# Fitting a minibinder to a HEAT repeat protein

An aspartate with two arginines for neighbours marks the site on our target, a HEAT repeat domain-containing protein from Gammaproteobacteria. The surrounding helices offer leucines, histidines and a run of acidic side chains.

Target sequence: MNNGKSNEKNDSRAPEALMLLSTHCVHCSSVLQSLADLVKQGVLSRLEVINLEQRPETADELDVRSVPWVRIGPFELTGERSLAELREWAQTSTTNRGIRDYIETMLAEGEVERILSMIAKDPAAMARVIELLDFADEKLHVRLGIGVIMEEYEGKPLLKSYIPQLGQLTRHADPRVRGDACHYLALSHGSEARAFILPLLQDENADVREVAEESLESLLK

Starting binder: NELRELAREIKRGRFSEEQKRRLYEALEAFLQRHGPEDFRDDDGLWKAYRQLKRFRVDLKYELGLQ

Computed backbone of the complex, before any changes:
Amino acid sequence: MNNGKSNEKNDSRAPEALMLLSTHCVHCSSVLQSLADLVKQGVLSRLEVINLEQRPETADELDVRSVPWVRIGPFELTGERSLAELREWAQTSTTNRGIRDYIETMLAEGEVERILSMIAKDPAAMARVIELLDFADEKLHVRLGIGVIMEEYEGKPLLKSYIPQLGQLTRHADPRVRGDACHYLALSHGSEARAFILPLLQDENADVREVAEESLESLLK
Amino acid sequence: NELRELAREIKRGRFSEEQKRRLYEALEAFLQRHGPEDFRDDDGLWKAYRQLKRFRVDLKYELGLQ
């Protein structure tokens, strides 16, 4: 008895994977075996494997710099990865939680460009980035990566479309979250941002008040 | 110049506790020498300046300084 409480957009087919490898890659054999095992178990529906020595143009087309390189659904992964790790990425590749966990993991590893590429292909991923702001105890490196992402979208329609969510964060209990939300609201350059910034001029935290003053100046110019 | 060097150091990534403390001290010293008036007329410099101030707040909390 298995109670499948799936949402209305249930994808009954397991995700597909692409692996790029080379003949002399020391870690590729274990990763390849792990992916093959996941296909046999039904966790992956398809595995494509490309030897980059035989098809070097694929590395350029996909902007791949190192092997082993694996794509599972929207997730691009490099380096040695365990079977358990690859299984988890495959099983969560279509969920909002899985995408958020991937973004957090990549940002913690310093892979901001990988997340920028993900957002360029699927703008909905930005929602997951903004959700990470809500976690006041996020690692410094993750918070730094979010800042880089927000700067890349300064003034862009995509960032403007998240003004309501950023606005909600201006009422967060943690002043770091309120201050970051304020700063990113100003980076949106959306006229709707002003209403969320104005109350922060009276914030109890001096750092929040300071960023609100500077953010309002930047926004109203 | 100094603003650019600080921004680049921040983007480099992983920091030990000692590196975080040194960076915080460098940011504090920088901000004592420079106010917003030094940067507000150049959009790129203004943006970098505001980013450094946000990062300074993050470091302050990370190091338990208050």

The binder has 66 residues, so every residue numbered above 100 belongs to the target. Each design mutates the parent, meaning the best binder so far, and is judged against it. All structures and outcomes here are computed, and none is a laboratory measurement.

## Design 1

Q: What is the verdict on R to T at position 14, F to V at 55 and Y to E at 61?

A: Unfavourable; predicted binding drops sharply. In the parent, R14 makes a backbone hydrogen bond to target H141, F55 rests on L140 and L144, and Y61 lies against R176 while bonding to N205. The mutant cannot be placed reliably. Losing aromatic surface may matter, but the mutations cannot be separated.

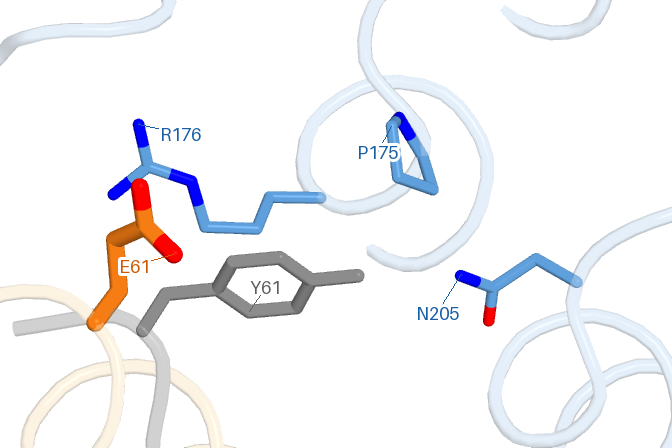
Y to E at position 61 near target P175, R176 and N205, with the old side chain gray, the new one orange and target residues blue. Each close-up shows one of several predicted models, with close polar atoms joined by dashes; the text follows the consensus of the predictions, so the two can differ.

## Design 2

Q: What consequence do K to L at position 20 and R to N at 54 have?

A: Modelled binding becomes much weaker, with no dependable pose. Binder K20 only grazes L140, whereas R54 forms a salt bridge with target D180, bonds to the R176 backbone and fits against G179, H183 and V211. Short, neutral asparagine probably cannot do that job.

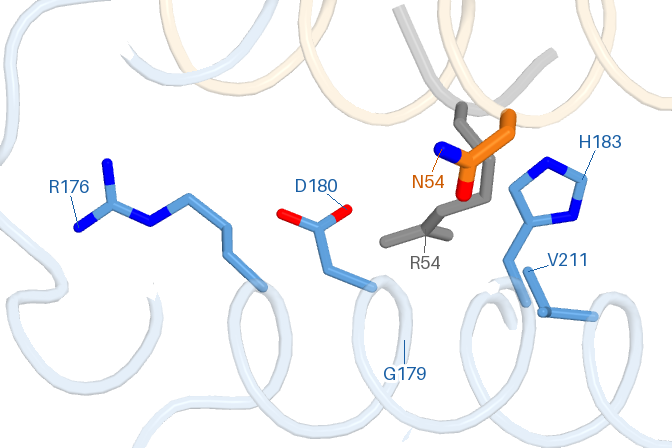
R to N at position 54, among target R176, G179, D180, H183 and V211.

## Design 3

Q: Is binding lost with W to H at position 46 and Y to K at 49?

A: Yes, predicted binding declines steeply, and the binder's placement becomes uncertain. The parent's W46 covers target E214 and hydrogen-bonds to S218, while Y49 merely brushes E214. That makes the large tryptophan ring the likelier loss.

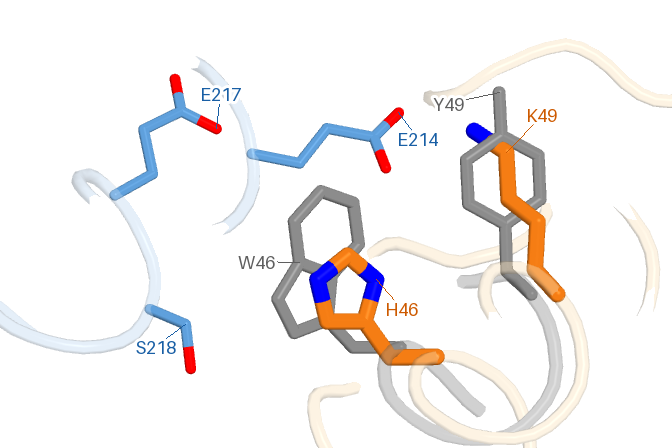
W to H at position 46 and Y to K at 49, near target E214, E217 and S218.

## Design 4

Q: How would you rate R to L at position 14 with K to H at 53?

A: Unfavourable; computed binding falls a long way, and no convincing complex emerges. Binder K53 normally bridges target E210 and E214. Histidine is shorter and mostly uncharged, so it probably serves these acids poorly, although L14 may contribute too.

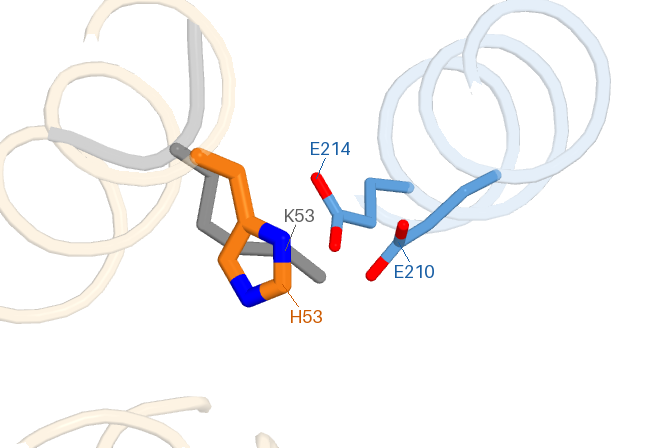
K to H at position 53, beside target E210 and E214.

## Design 5

Q: What do R to K at position 14 and K to F at 53 do to binding?

A: Binding is predicted to become much weaker, again without a trustworthy pose. Position 14 keeps its charge, but phenylalanine cannot form salt bridges with E210 and E214, so suspicion falls on position 53.

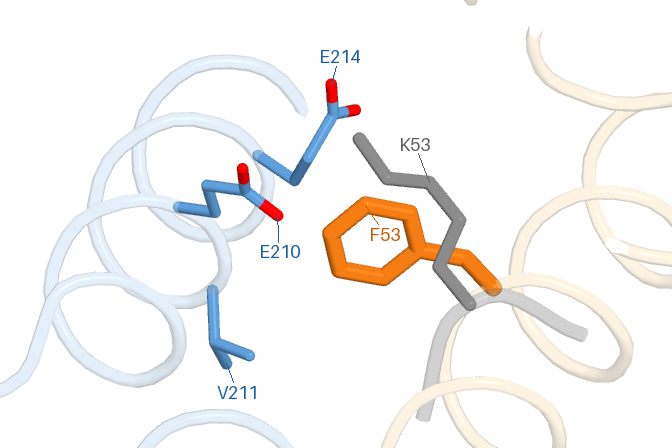
K to F at position 53, beside target E210, V211 and E214.

## Design 6

Q: Is binding lost with R to K at position 40, W to F at 46 and E to A at 62?

A: Yes, modelled binding declines. Position 40 trades its salt bridge with target E217 for a backbone hydrogen bond to K221. F46 still covers E214 but, lacking tryptophan's ring NH, makes no bond to S218. Position 62 gives up a faint touch on L140. The missing polar pairings plausibly explain the cost.

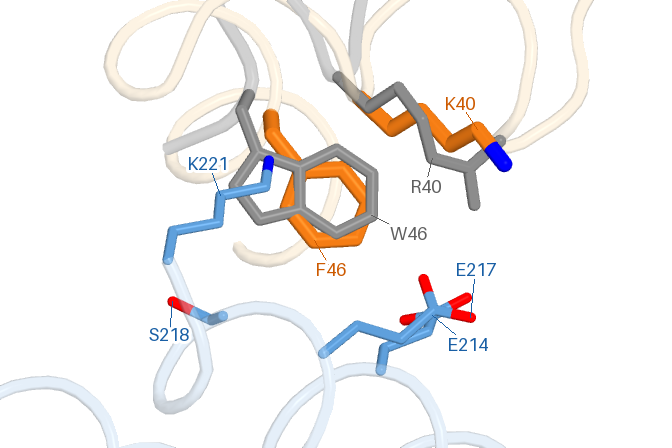
W to F at position 46 and R to K at 40, near target E214, E217, S218 and K221.

## Design 7

Q: What verdict would you give R to K at position 14 with V to F at 57?

A: Unfavourable; predicted binding goes down. K14 keeps the backbone bond to H141 and now leans on it, F57 reaches P175 and R176 as well as D207, and binder R50 gains E214. These added contacts do not explain the decline. Still, K14 allows a pose here, which further implicates F53 in design 5.

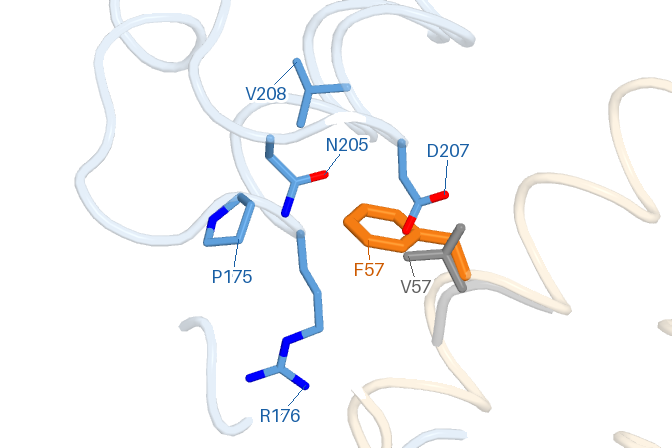
V to F at position 57, near target P175, R176 and D207.

## Design 8

Q: What follows from F to W at position 55 and K to M at 60?

A: Expected binding becomes weaker. W55 keeps target L144 but leaves L140, and neutral M60 forfeits the salt bridge with D207. Binder V57 and D58 also shed contacts, and gains at K11, K20 and R40 apparently fail to compensate.

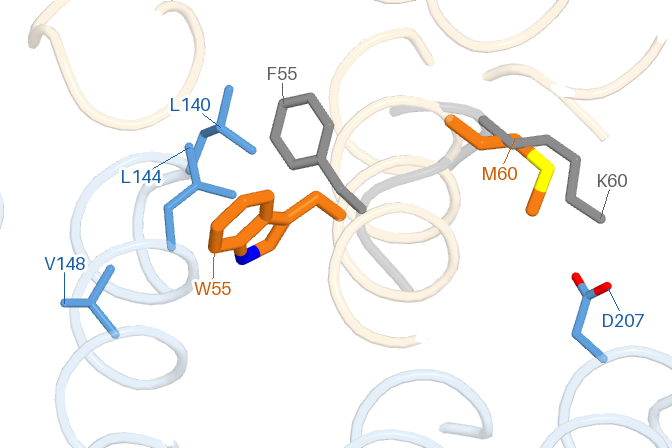
F to W at position 55 and K to M at 60, near target L140, L144, V148 and D207.

## Design 9

Q: Is binding lost with R to M at position 14 and D to E at 58?

A: Yes, computed binding declines. M14 preserves the backbone bond to H141. E58 keeps the salt bridge with target R143 and adds one with R176, but leaves L140 and, like aspartate, sits close to negative D180. That repulsion may limit the benefit, though the contacts give no clear reason for a drop.

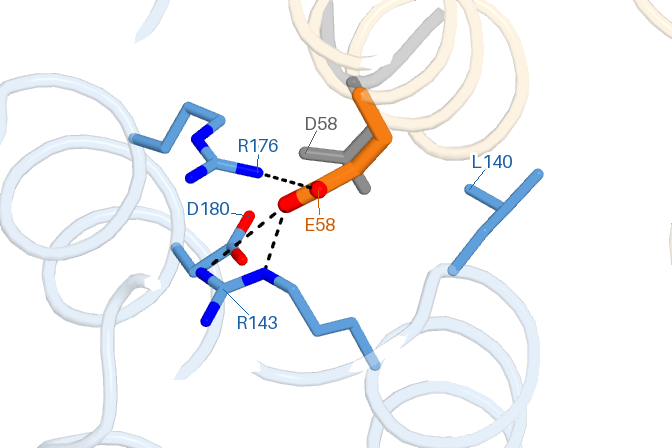
D to E at position 58, among target L140, R143, R176 and D180.

## Design 10

Q: How would you judge I to T at position 10, K to H at 60 and E to D at 62?

A: Neutral; predicted binding is about flat, and the parent stays. T10 only skims L144, where isoleucine sat snugly, and H60 drops the D207 salt bridge, while D62 settles onto L140. That bridge therefore looks dispensable, hinting that the bulkier W55 is the problem in design 8.

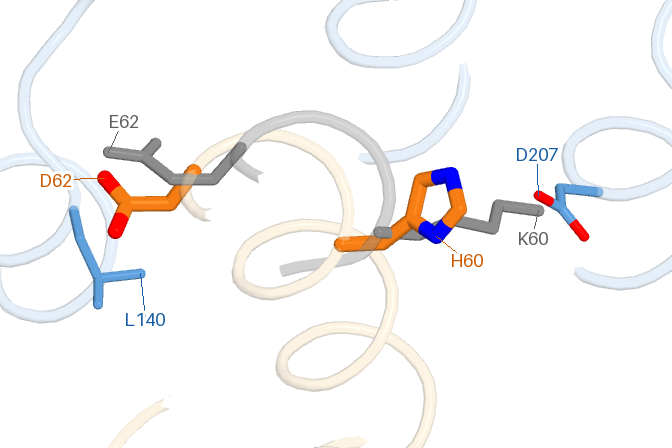
E to D at position 62 and K to H at 60, near target L140 and D207.

## Design 11

Q: What consequence do R to E at position 54 and Y to H at 61 have?

A: Modelled binding becomes far weaker, leaving no reliable pose. Glutamate would face target D180 with a like charge where arginine supplies an opposite one. Disturbing Y61's hold on R176 and N205 may add to the damage.

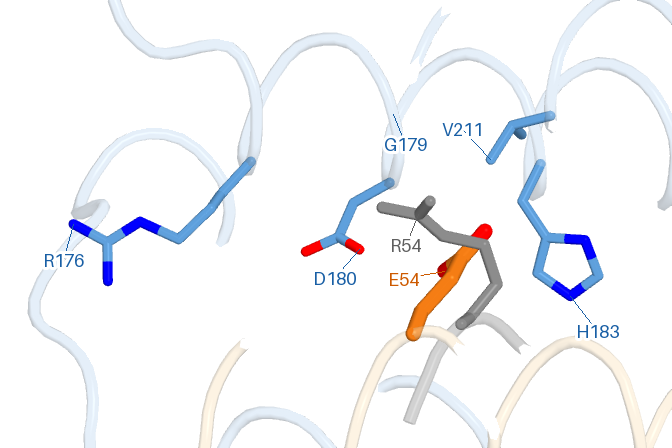
R to E at position 54, among target R176, G179, D180, H183 and V211.

## Design 12

Q: Is binding lost with R to K at position 50 and Y to I at 61?

A: Yes, predicted binding declines heavily, and the docking is unresolved. Binder R50 both touches and hydrogen-bonds to target H183 and S215. Lysine keeps the charge but lacks arginine's flat, branched head, which may be needed here. Removing Y61 is an equally plausible cause.

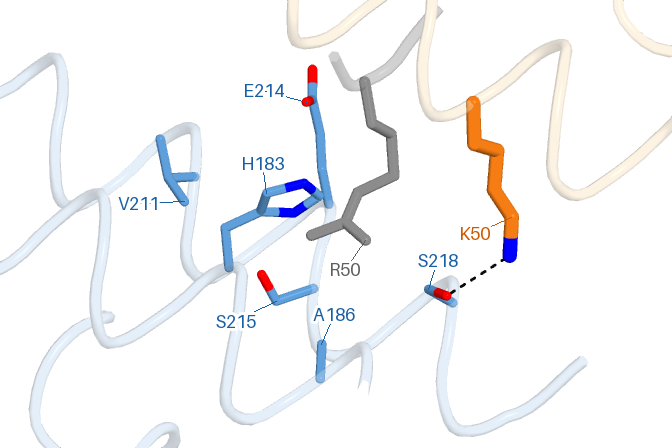
R to K at position 50, near target H183, E214 and S215.

## Design 13

Q: What is the verdict on K to H at position 20 with R to T at 54?

A: Unfavourable; expected binding plunges, with no credible placement. Threonine has neither the reach nor the charge to replace R54 at D180. K20 is marginal in the parent, and every R54 replacement so far fares similarly, so the arginine probably matters most.

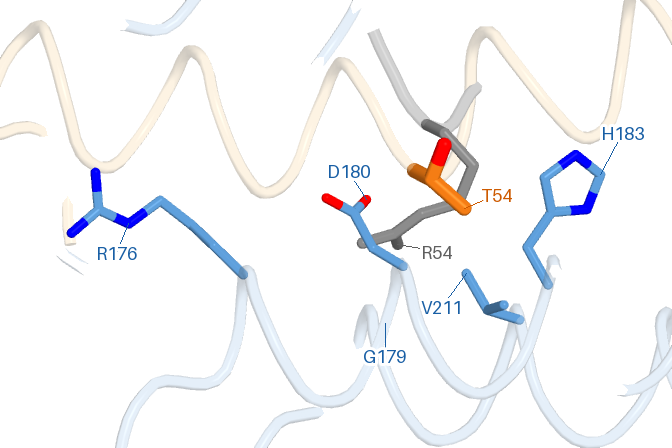
R to T at position 54, among target R176, G179, D180, H183 and V211.

## Design 14

Q: What happens with G to V at position 13, R to K at 40 and W to F at 46?

A: Computed binding becomes weaker. V13 gains a backbone bond to H141, but K40 loses E217 and F46 loses E214 and S218. Binder R50 and R54 also give up some packing. The mutations shared with design 6 are the likely cause.

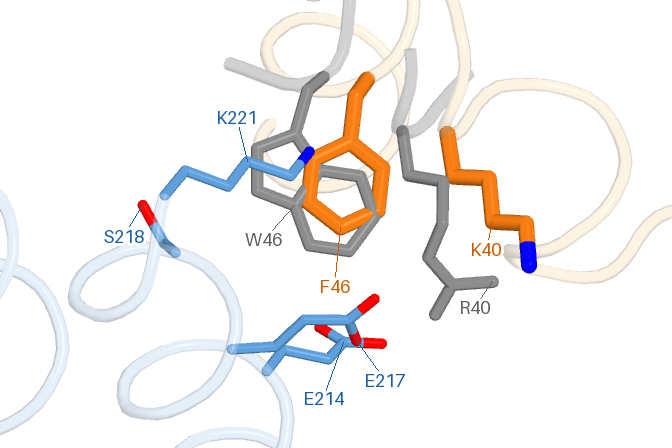
W to F at position 46 and R to K at 40, near target E214, E217, S218 and K221.

## Design 15

Q: Is binding lost with D to H at position 58 and E to A at 62?

A: No, a large gain is predicted, and this becomes the parent. D58 pairs with target R143 but crowds D180 with a like charge. H58 instead hydrogen-bonds to D180 and nestles against it, R143 and R176. A62 has no lasting contact, and binder K60 loses its D207 bridge. Replacing repulsion with a hydrogen bond probably drives the gain, although H58 is not tested alone.

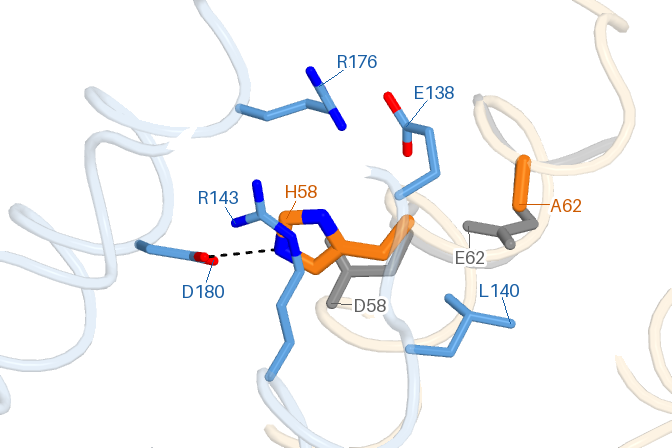
D to H at position 58 and E to A at 62, near target L140, R143, R176 and D180.

## Design 16

Q: How would you rate I to V at position 10 with G to L at 13?

A: Unfavourable; modelled binding goes down. Valine is one carbon smaller than isoleucine and scarcely reaches target L144, while L13, like glycine, only grazes H141. Thinner hydrophobic cover on L144 may be responsible, though design 10 tolerates T10 among different mutations.

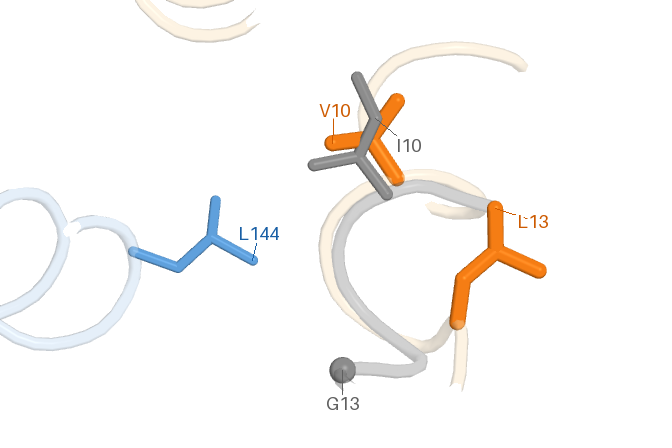
G to L at position 13 and I to V at 10 near target L144, with the old binder laid onto the new pose.

## Design 17

Q: What consequence do G to L at position 13, L to G at 27 and K to S at 47 have?

A: Predicted binding becomes stronger, and all three mutations are kept. This time L13 fits against target G110 and L144 and makes a backbone bond to H141. Binder K11 gains V148, and F15 gains L140 and H141. S47 surrenders the E154 salt bridge, while position 27 stays off the interface. Closer loop packing may explain the gain, but design 16 suggests that L13 depends on its context.

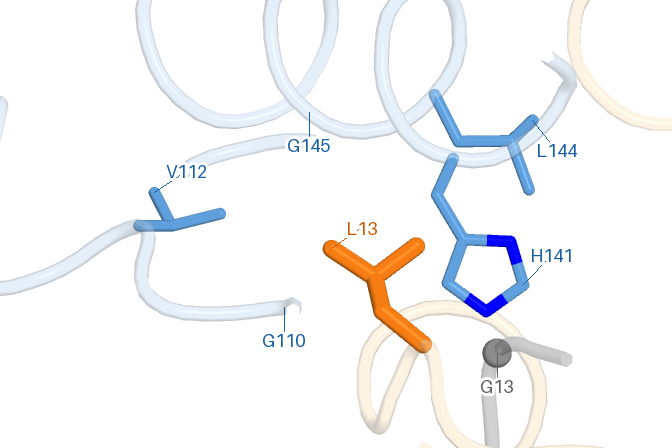
G to L at position 13, near target G110, H141 and L144.

## The final binder

Design 17 is the best overall, with predicted binding far above the start. It carries L13, G27, S47, H58 and A62.

Final sequence: NELRELAREIKRLRFSEEQKRRLYEAGEAFLQRHGPEDFRDDDGLWSAYRQLKRFRVHLKYALGLQ

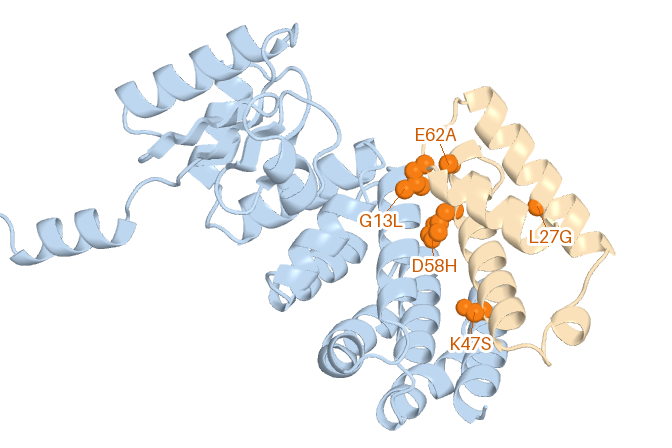
The final complex, with the target pale blue, the binder pale orange and side chains that differ from the start as orange spheres.

## What this target wants

Because mutations come in groups, these preferences are inferences. The predictions favour long, positive side chains on the binder's third helix: R54 at target D180, K53 at E210 and E214, and R50 at H183 and S215. They also favour keeping W46 over E214, Y61 against R176 and the loop's R40 paired with E217.

Around target L140 and L144, they favour fitted hydrophobic side chains from I10, L13, F15 and F55. Extra bulk at 55 or 57 shows no benefit, and the salt bridges from 47 and 60 appear expendable.

The predictions argue against shortening or neutralizing the central basic residues, shrinking W46, or placing an acid beside target D180. At binder position 58, they favour histidine, which can hydrogen-bond to that aspartate while resting against the neighbouring arginines.